User: What is the target, and where does the binder sit?

Model: It is an NR LBD domain-containing protein from Caenorhabditis, possibly just one domain of it. The binder, a nanobody, sits on a largely hydrophobic surface of helices and adjoining loops. The structures and binding effects described here may be plausible, but all are computed, not measured.

User: Here are the sequences, each numbered sequentially, without antibody numbering.

Target: MIIQQVPIVFQYQVPALTELFHLSQKAKTELKDHGKLDSSIATAVSRLENNVAVLLLIALMPPTQKLRTVAETAFQNLEDLQNEGHFPIL

Starting nanobody: QVQLQESGGGLVQPGGSLRLSCIASGRTSSILVMGWFRQVPGKERTFVSGIVFEMGKIYYVNSVKGRFTISRDRAKNTVYLQMNSLKPEDTAVYYCAALLSDSDYRYWGQGTQVTVSS

The predicted pose of the binder on its target:
Amino acid sequence: MIIQQVPIVFQYQVPALTELFHLSQKAKTELKDHGKLDSSIATAVSRLENNVAVLLLIALMPPTQKLRTVAETAFQNLEDLQNEGHFPIL
Amino acid sequence: QVQLQESGGGLVQPGGSLRLSCIASGRTSSILVMGWFRQVPGKERTFVSGIVFEMGKIYYVNSVKGRFTISRDRAKNTVYLQMNSLKPEDTAVYYCAALLSDSDYRYWGQGTQVTVSS
Repeated sequence: MIIQQVPIVFQYQVPALTELFHLSQKAKTELKDHGKLDSSIATAVSRLENNVAVLLLIALMPPTQKLRTVAETAFQNLEDLQNEGHFPIL
Repeated sequence: QVQLQESGGGLVQPGGSLRLSCIASGRTSSILVMGWFRQVPGKERTFVSGIVFEMGKIYYVNSVKGRFTISRDRAKNTVYLQMNSLKPEDTAVYYCAALLSDSDYRYWGQGTQVTVSS
């Protein structure tokens, strides 16, 4: 599990989180344009966006143990989303 | 590489309102997140509210939820904090902060004083 490296990863993950957000928006648009954006995929996109936003907001804040716990949960949610396989084009 | 300039602070009675502004200049195209912090003398800066610039996703700490509204004007590279129903415990220096996509540094403004007292 990547969570044990959370404090170090925050600084290195901000560009990757931005890229992940942009790729998800591109994928959402392409699926929508081809009539393939069903409610399950739309929900998964919303979950991705919320967890990415949480991590980006935490990256602005001074680190605390509470924020570390919130970040670990957000990363786990992103890992779960990856394992569910909704985003093959990411 | 960005400069942040706050404005809009001042003295106000309890229950009153103020609107803070933060204009960013410099390498503004790289801005990911902007937010507001506040600091009471002798204590650390604490987060108040933030906005993820491209996504528009907003967060507030519980103590200001329902009273404060953060918003952005992307064309002006400006973030606002509308503060309503102000309480004496909101008295602090308010700082604007930004995080850029290609930097590990959090950029800070100079701060603007908000004083809520009878």

Each step is compared with the best design so far, the parent sequence. What does the swap G50E in CDR2 do?

Model: Binder G50 only grazes target L57. The variant is predicted to bind worse and has no reliable pose. Glutamate probably brings bulk and charge into a tight, nonpolar spot.

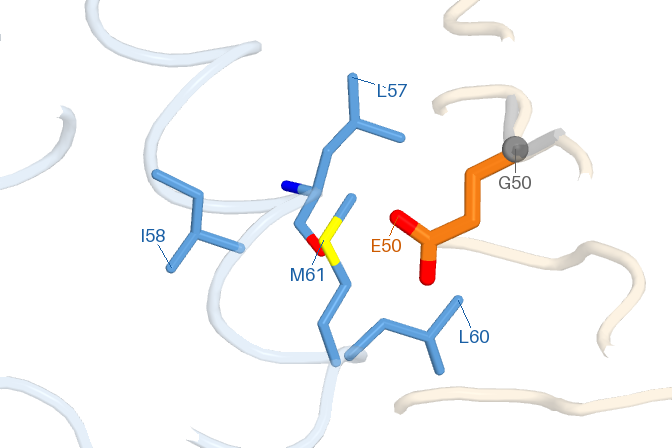
G50E overlaid on the parent pose near target L57, L60 and M61, with the old side chain gray, the new one orange and target residues blue. The close-ups each come from a single predicted structure, whose polar contacts are dashed; only those that persist from model to model count as bonds in the text.

User: What about G50S, Y59F and R106H together?

Model: Binder G50 and Y59 brush target L57, and Y59 also brushes M61. R106, in CDR3, lies against target L60 and hydrogen-bonds to the backbone of A59, L60 and M61. This combination ranks lower, and its placement is uncertain. Histidine may be too short for those bonds, though any of the swaps could be responsible.

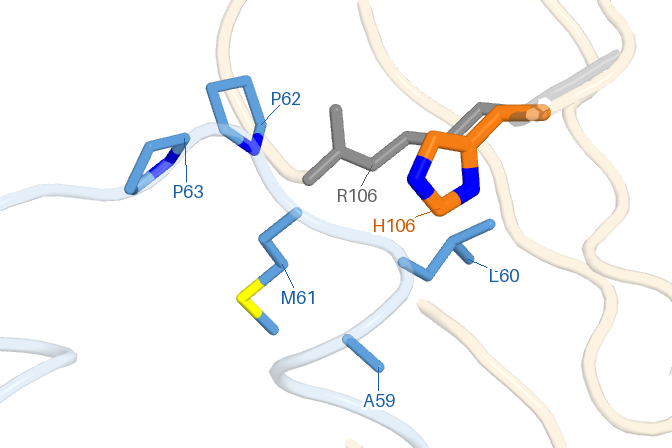
R106H overlaid on the parent pose beside target A59, L60 and M61.

User: And L32F, G50R and D104Y?

Model: Binder L32, in CDR1, rests on target T18, G50 grazes L57, and D104 has no lasting contact. The result scores below the parent sequence, with no dependable pose. All three side chains grow, so crowding is plausible.

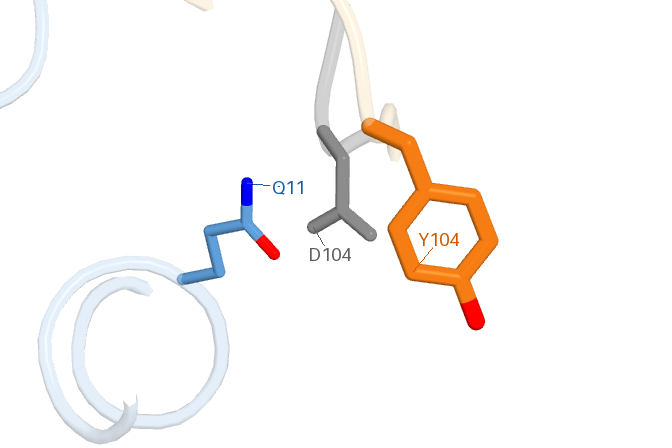
D104Y overlaid on the parent pose near target Q11.

User: How do G50W, K57M and A98W fare?

Model: Binder K57 hydrogen-bonds to target N50 and leans on A53, while G50 and A98 skim target L57 and L60 respectively. Predicted binding is worse, and the binder finds no clear position. Methionine cannot donate lysine's hydrogen bond, and two tryptophans may not fit.

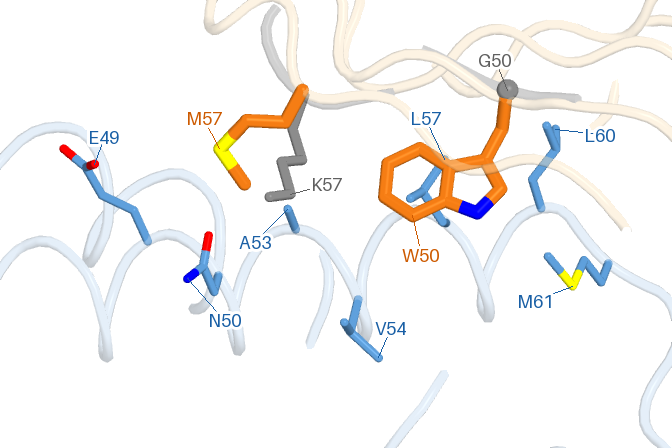
K57M and G50W overlaid on the parent pose near target N50, A53 and L57.

User: What does A97W do alone?

Model: Binder A97 makes only glancing contact with target L60. Tryptophan ranks lower, without a trustworthy pose. This position at the base of CDR3 may lack room for a large ring.

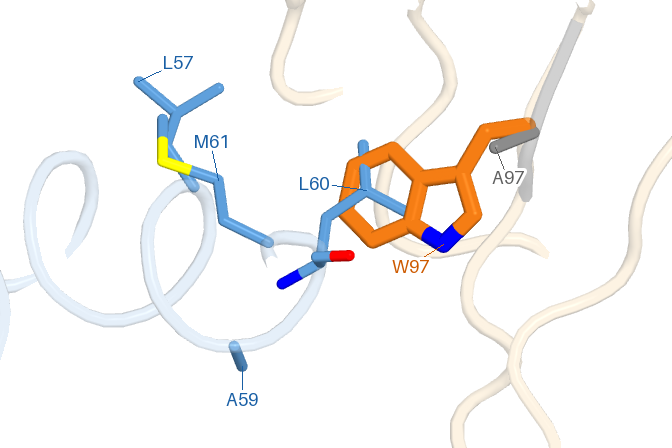
A97W overlaid on the parent pose near target L57, L60 and M61.

User: What about L32I, D104N and Y105D?

Model: Binder L32 rests on target T18, while D104 and Y105 have no stable partners. The variant is predicted to bind better and becomes the parent sequence.

N104 hydrogen-bonds to the target backbone from Q11 to V14 and nestles against Q11, Y12 and V14. Unlike aspartate, its amide can both donate and accept hydrogen bonds, which should suit an exposed backbone. I32 lightly touches target V14, T18 and L56, and D105 makes no steady contact. Binder L99 also gains contact with target L60. This step cannot divide the credit among the swaps.

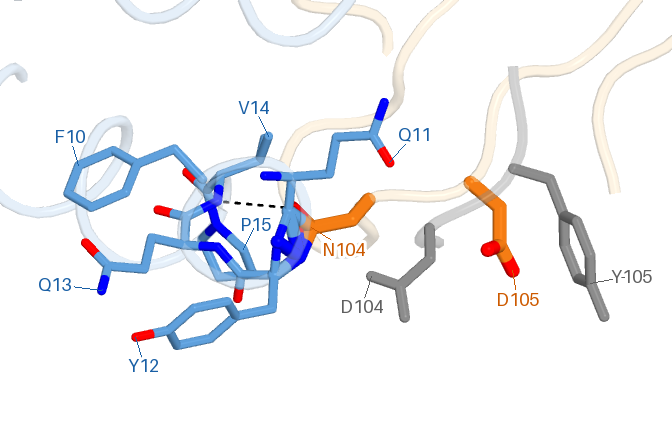
D104N and Y105D beside target Q11, Y12, Q13 and V14.

User: How about I51F, S101D and R106I?

Model: Binder I51 grazes target L57, S101 sits on T18, and R106 bonds to the backbone of L60 and M61. This set scores far below the parent sequence and yields no convincing pose. Isoleucine cannot make arginine's side-chain hydrogen bonds, though the other swaps may contribute.

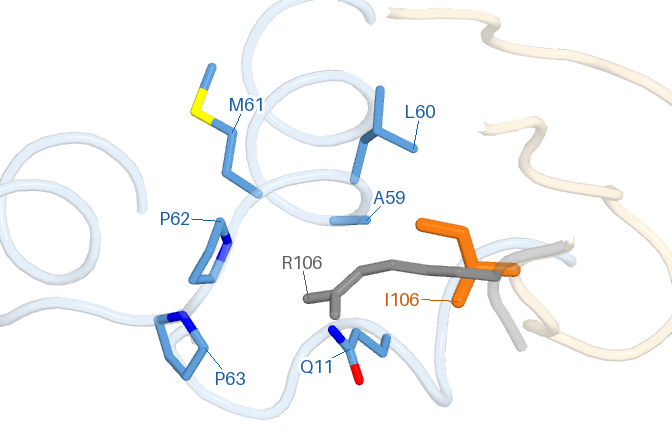
R106I overlaid on the parent pose beside target L60, M61 and P62.

User: What happens with Y59W?

Model: Binder Y59, in CDR2, now lies against target L57. Tryptophan ranks higher and is carried forward. It keeps L57 and also covers target M61, L67 and V70, while binder I32 settles onto target L56. The broader ring likely buries more of this hydrophobic patch.

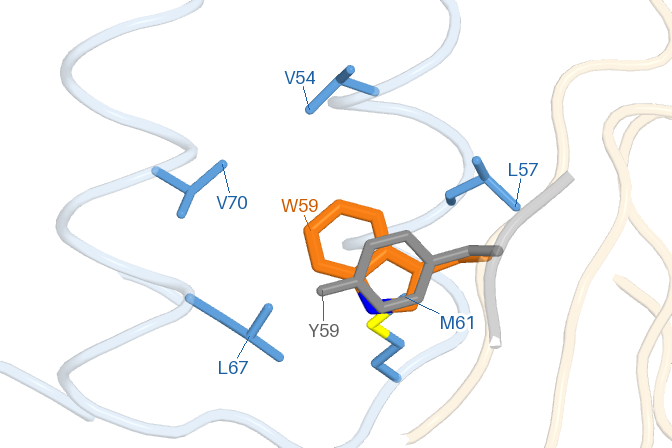
Y59W among target L57, M61, L67 and V70.

User: And I32R, V33T and W59Y?

Model: Binder I32 and V33 both contact target L56, V33 also meets L60, and W59 spans the patch just described. The variant is predicted to bind worse. R32 shifts to target T18, T33 keeps only L60, and Y59 reaches L57 and M61 but misses L67 and V70. Each swap gives up hydrophobic contact, so all may share the cost.

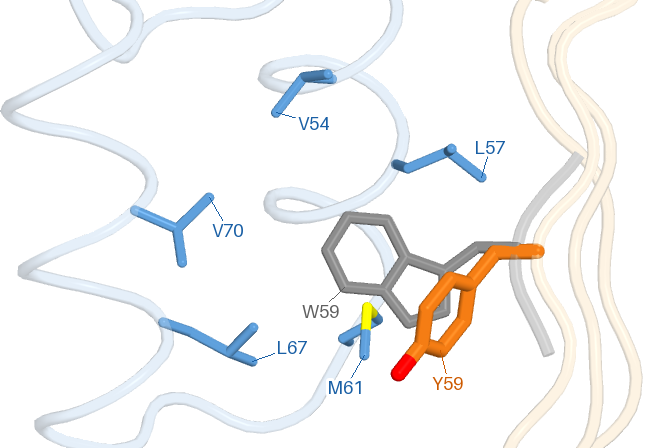
W59Y near target L57, M61, L67 and V70.

User: What does R106L do?

Model: In this parent sequence, binder R106 lies on target L60 and bonds to its backbone. Leucine ranks far lower, with no reliable pose. A nonpolar side chain apparently cannot replace a hydrogen-bond donor here, even beside hydrophobic residues.

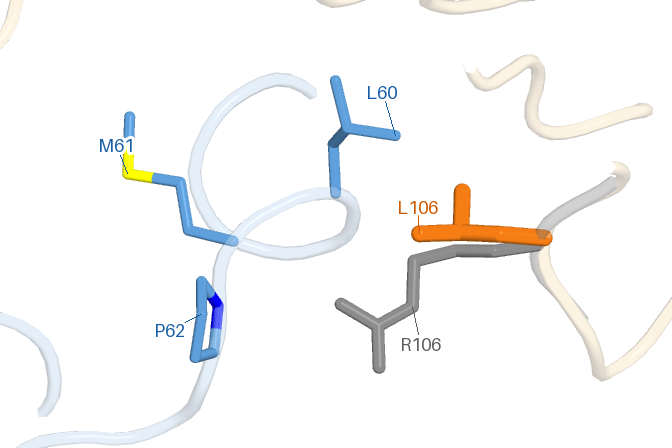
R106L overlaid on the parent pose beside target L60, M61 and P62.

User: What about I32G, G50L and L100A?

Model: Binder I32 contacts target L56, G50 skims L57 and L60, and L100 brushes V14. Predicted binding is far worse, and the pose is unresolved. Two swaps remove hydrophobic side chains, while the third fills a possibly cramped space. Every replacement of binder G50 so far accompanies a drop, although only G50E is tested alone.

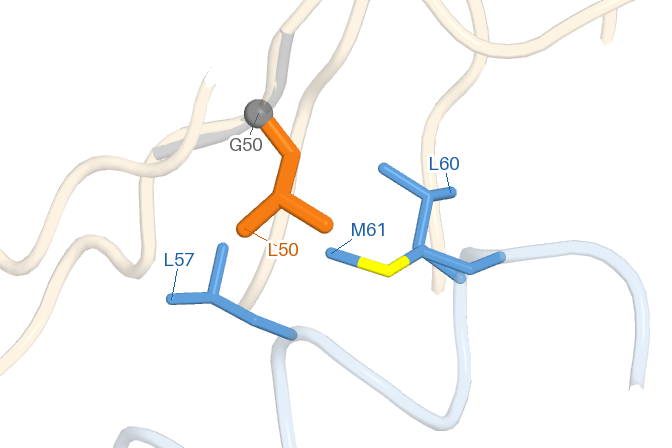
G50L overlaid on the parent pose near target L57, L60 and M61.

User: And K57R?

Model: Binder K57 hydrogen-bonds to target N50 and runs along A53 and L57. Arginine scores about level with the parent sequence, so lysine stays. R57 keeps those contacts and adds target V54. Either long, basic side chain seems able to cross the nonpolar surface and reach N50.

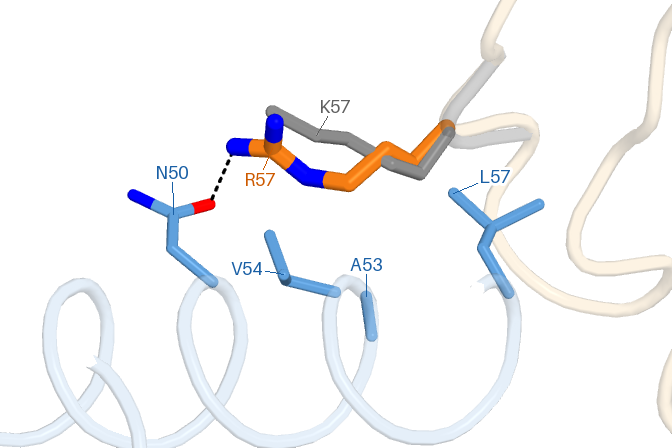
K57R beside target N50, A53, V54 and L57.

User: How does L99Q fare?

Model: Binder L99, in CDR3, presses against target A59 and L60. The swap scores far below the parent sequence. Q99 touches target V14 and L60 but leaves A59, and binder W59 loses target L67. A polar amide is probably costly to bury among these nonpolar residues.

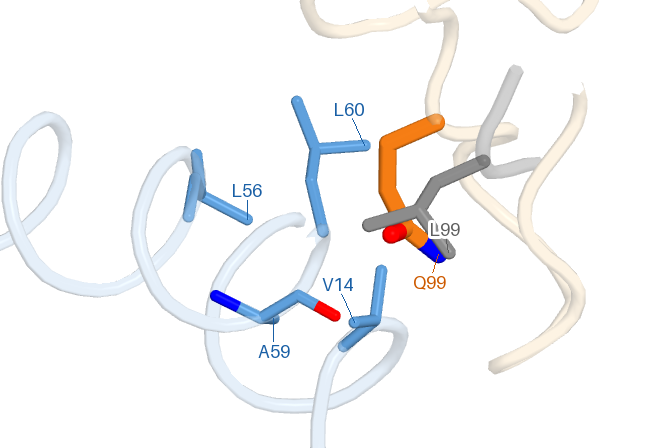
L99Q among target V14, L56, A59 and L60.

User: What about M55N?

Model: Binder M55, in CDR2, lies against target F21, E49 and A53. Asparagine is predicted to bind better, giving a new parent sequence. N55 keeps F21 and hydrogen-bonds to E49, a likely better match for that carboxylate than methionine.

Its neighbours adjust too. Binder I32 and V52 gain target F21, and binder E54 gains Q25, though V52 leaves L56 and E54 loses a bond to H22. The shorter side chain may let the loops close around F21.

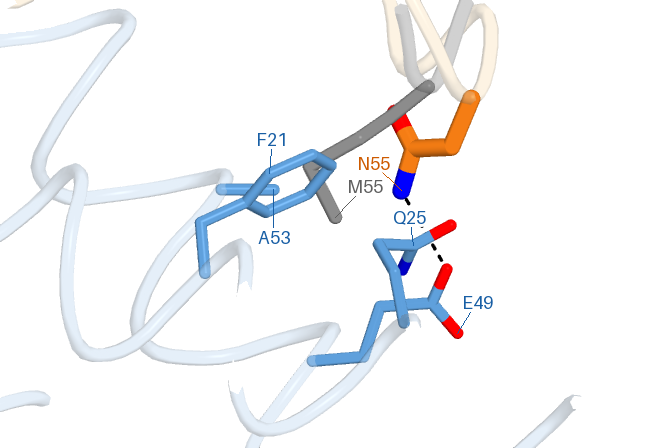
M55N beside target F21, Q25, E49 and A53.

User: And I51Y, S101G and S103H?

Model: Binder S101 rests on target T18, I51 grazes L57, and S103 brushes V14 and P15. The trio ranks far lower. Y51 and H103 remain marginal contacts, and G101 only skims target V14, P15 and T18. Elsewhere, binder I32 loses target F21, N55 its bond to E49, and K57 its contact with L57. The loops may be shifting, but no single swap can be blamed.

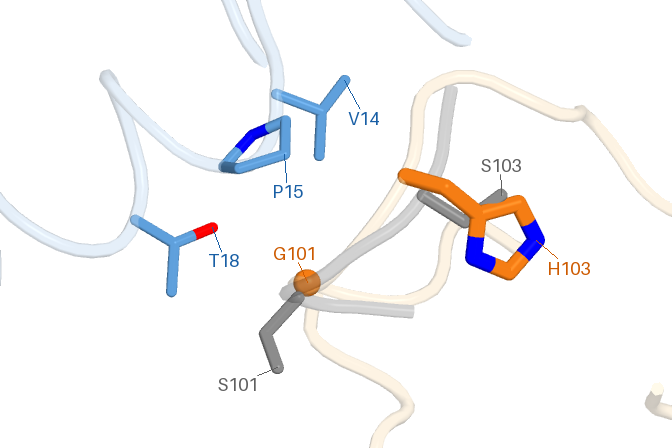
S101G and S103H near target V14, P15 and T18.

User: What does I32L do?

Model: Binder I32 now fits against target F21 and L56. Restoring leucine is predicted to make binding far worse. L32 contacts target T18 instead, and binder N104 trades its bond to the Y12 backbone for one to Q13. Since the two side chains are isomers, shape likely matters, with isoleucine's branch near the backbone suiting this spot. That supports a role for L32I in the earlier gain.

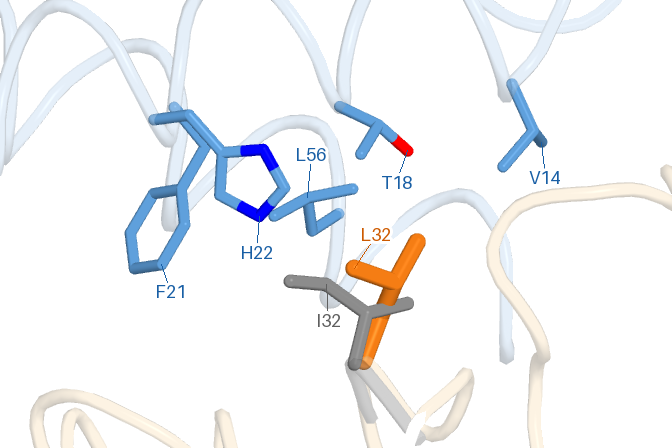
I32L near target T18, F21 and L56.

User: How about R106Q?

Model: Binder R106 lies on target L60 and bonds to the backbone of L60 and M61. Glutamine scores below the parent sequence. It keeps both interactions with L60 but loses the M61 bond. Its amide seems a partial substitute for arginine's longer reach and multiple donors, consistent with a smaller drop than leucine shows.

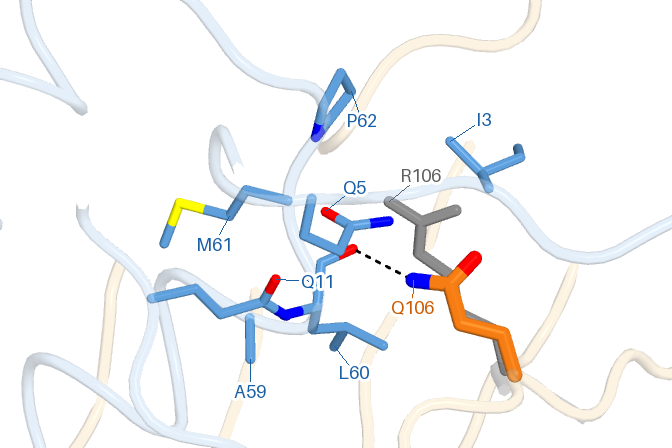
R106Q beside target A59, L60, M61 and P62.

User: And I32M, V33I and S101A?

Model: Binder I32 contacts target F21 and L56, V33 meets L56 and L60, and S101 sits on T18. The variant ranks far lower and has no dependable pose. Even these mild swaps may spoil a close fit, though their separate effects are unknown.

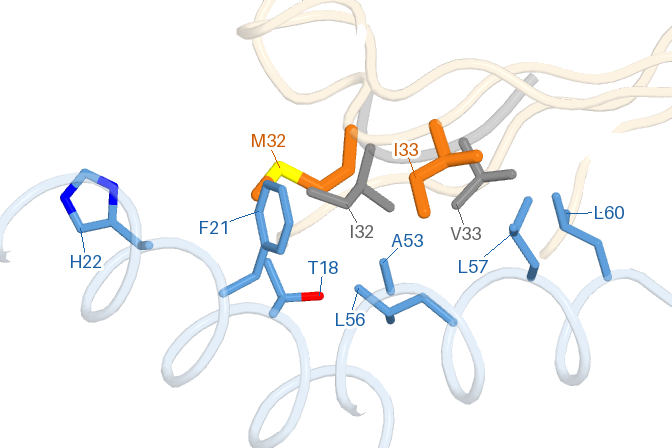
I32M and V33I overlaid on the parent pose near target F21, L56 and L60.

User: Which design is best overall?

Model: The one carrying L32I, M55N, Y59W, D104N and Y105D. It is predicted to bind far better than the start, with a confidently modelled interface.

Final nanobody: QVQLQESGGGLVQPGGSLRLSCIASGRTSSIIVMGWFRQVPGKERTFVSGIVFENGKIWYVNSVKGRFTISRDRAKNTVYLQMNSLKPEDTAVYYCAALLSDSNDRYWGQGTQVTVSS

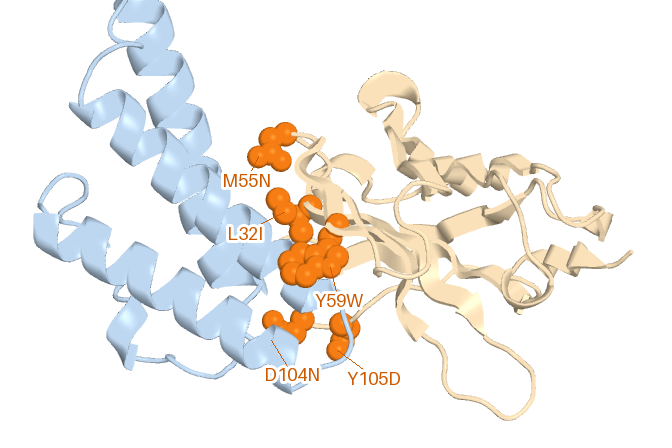
The whole final complex, with the target pale blue, the binder pale orange and side chains that differ from the start as orange spheres.

User: What does this target want from a binder?

Model: The predictions favor closely fitted nonpolar side chains over the target's F21, L56, L57, L60 and M61. On the binder, that means isoleucine at 32, leucine at 99, and tryptophan at 59 reaching target L67 and V70. Binder V33, V52 and the framework residues F37 and F47 complete this surface, though none is tested alone.

Around it, they favor hydrogen-bonding side chains: binder N55 for target E49, lysine or arginine at 57 for target N50, and R106 for the backbone of target L60 and M61. Binder N104 bonds to the backbone of target Y12 and V14, but its benefit is not isolated.

They disfavor replacing binder G50, adding a large ring at 97, making 99 polar, or returning 32 to leucine. They also disfavor giving up arginine at 106, especially for a side chain that cannot hydrogen-bond.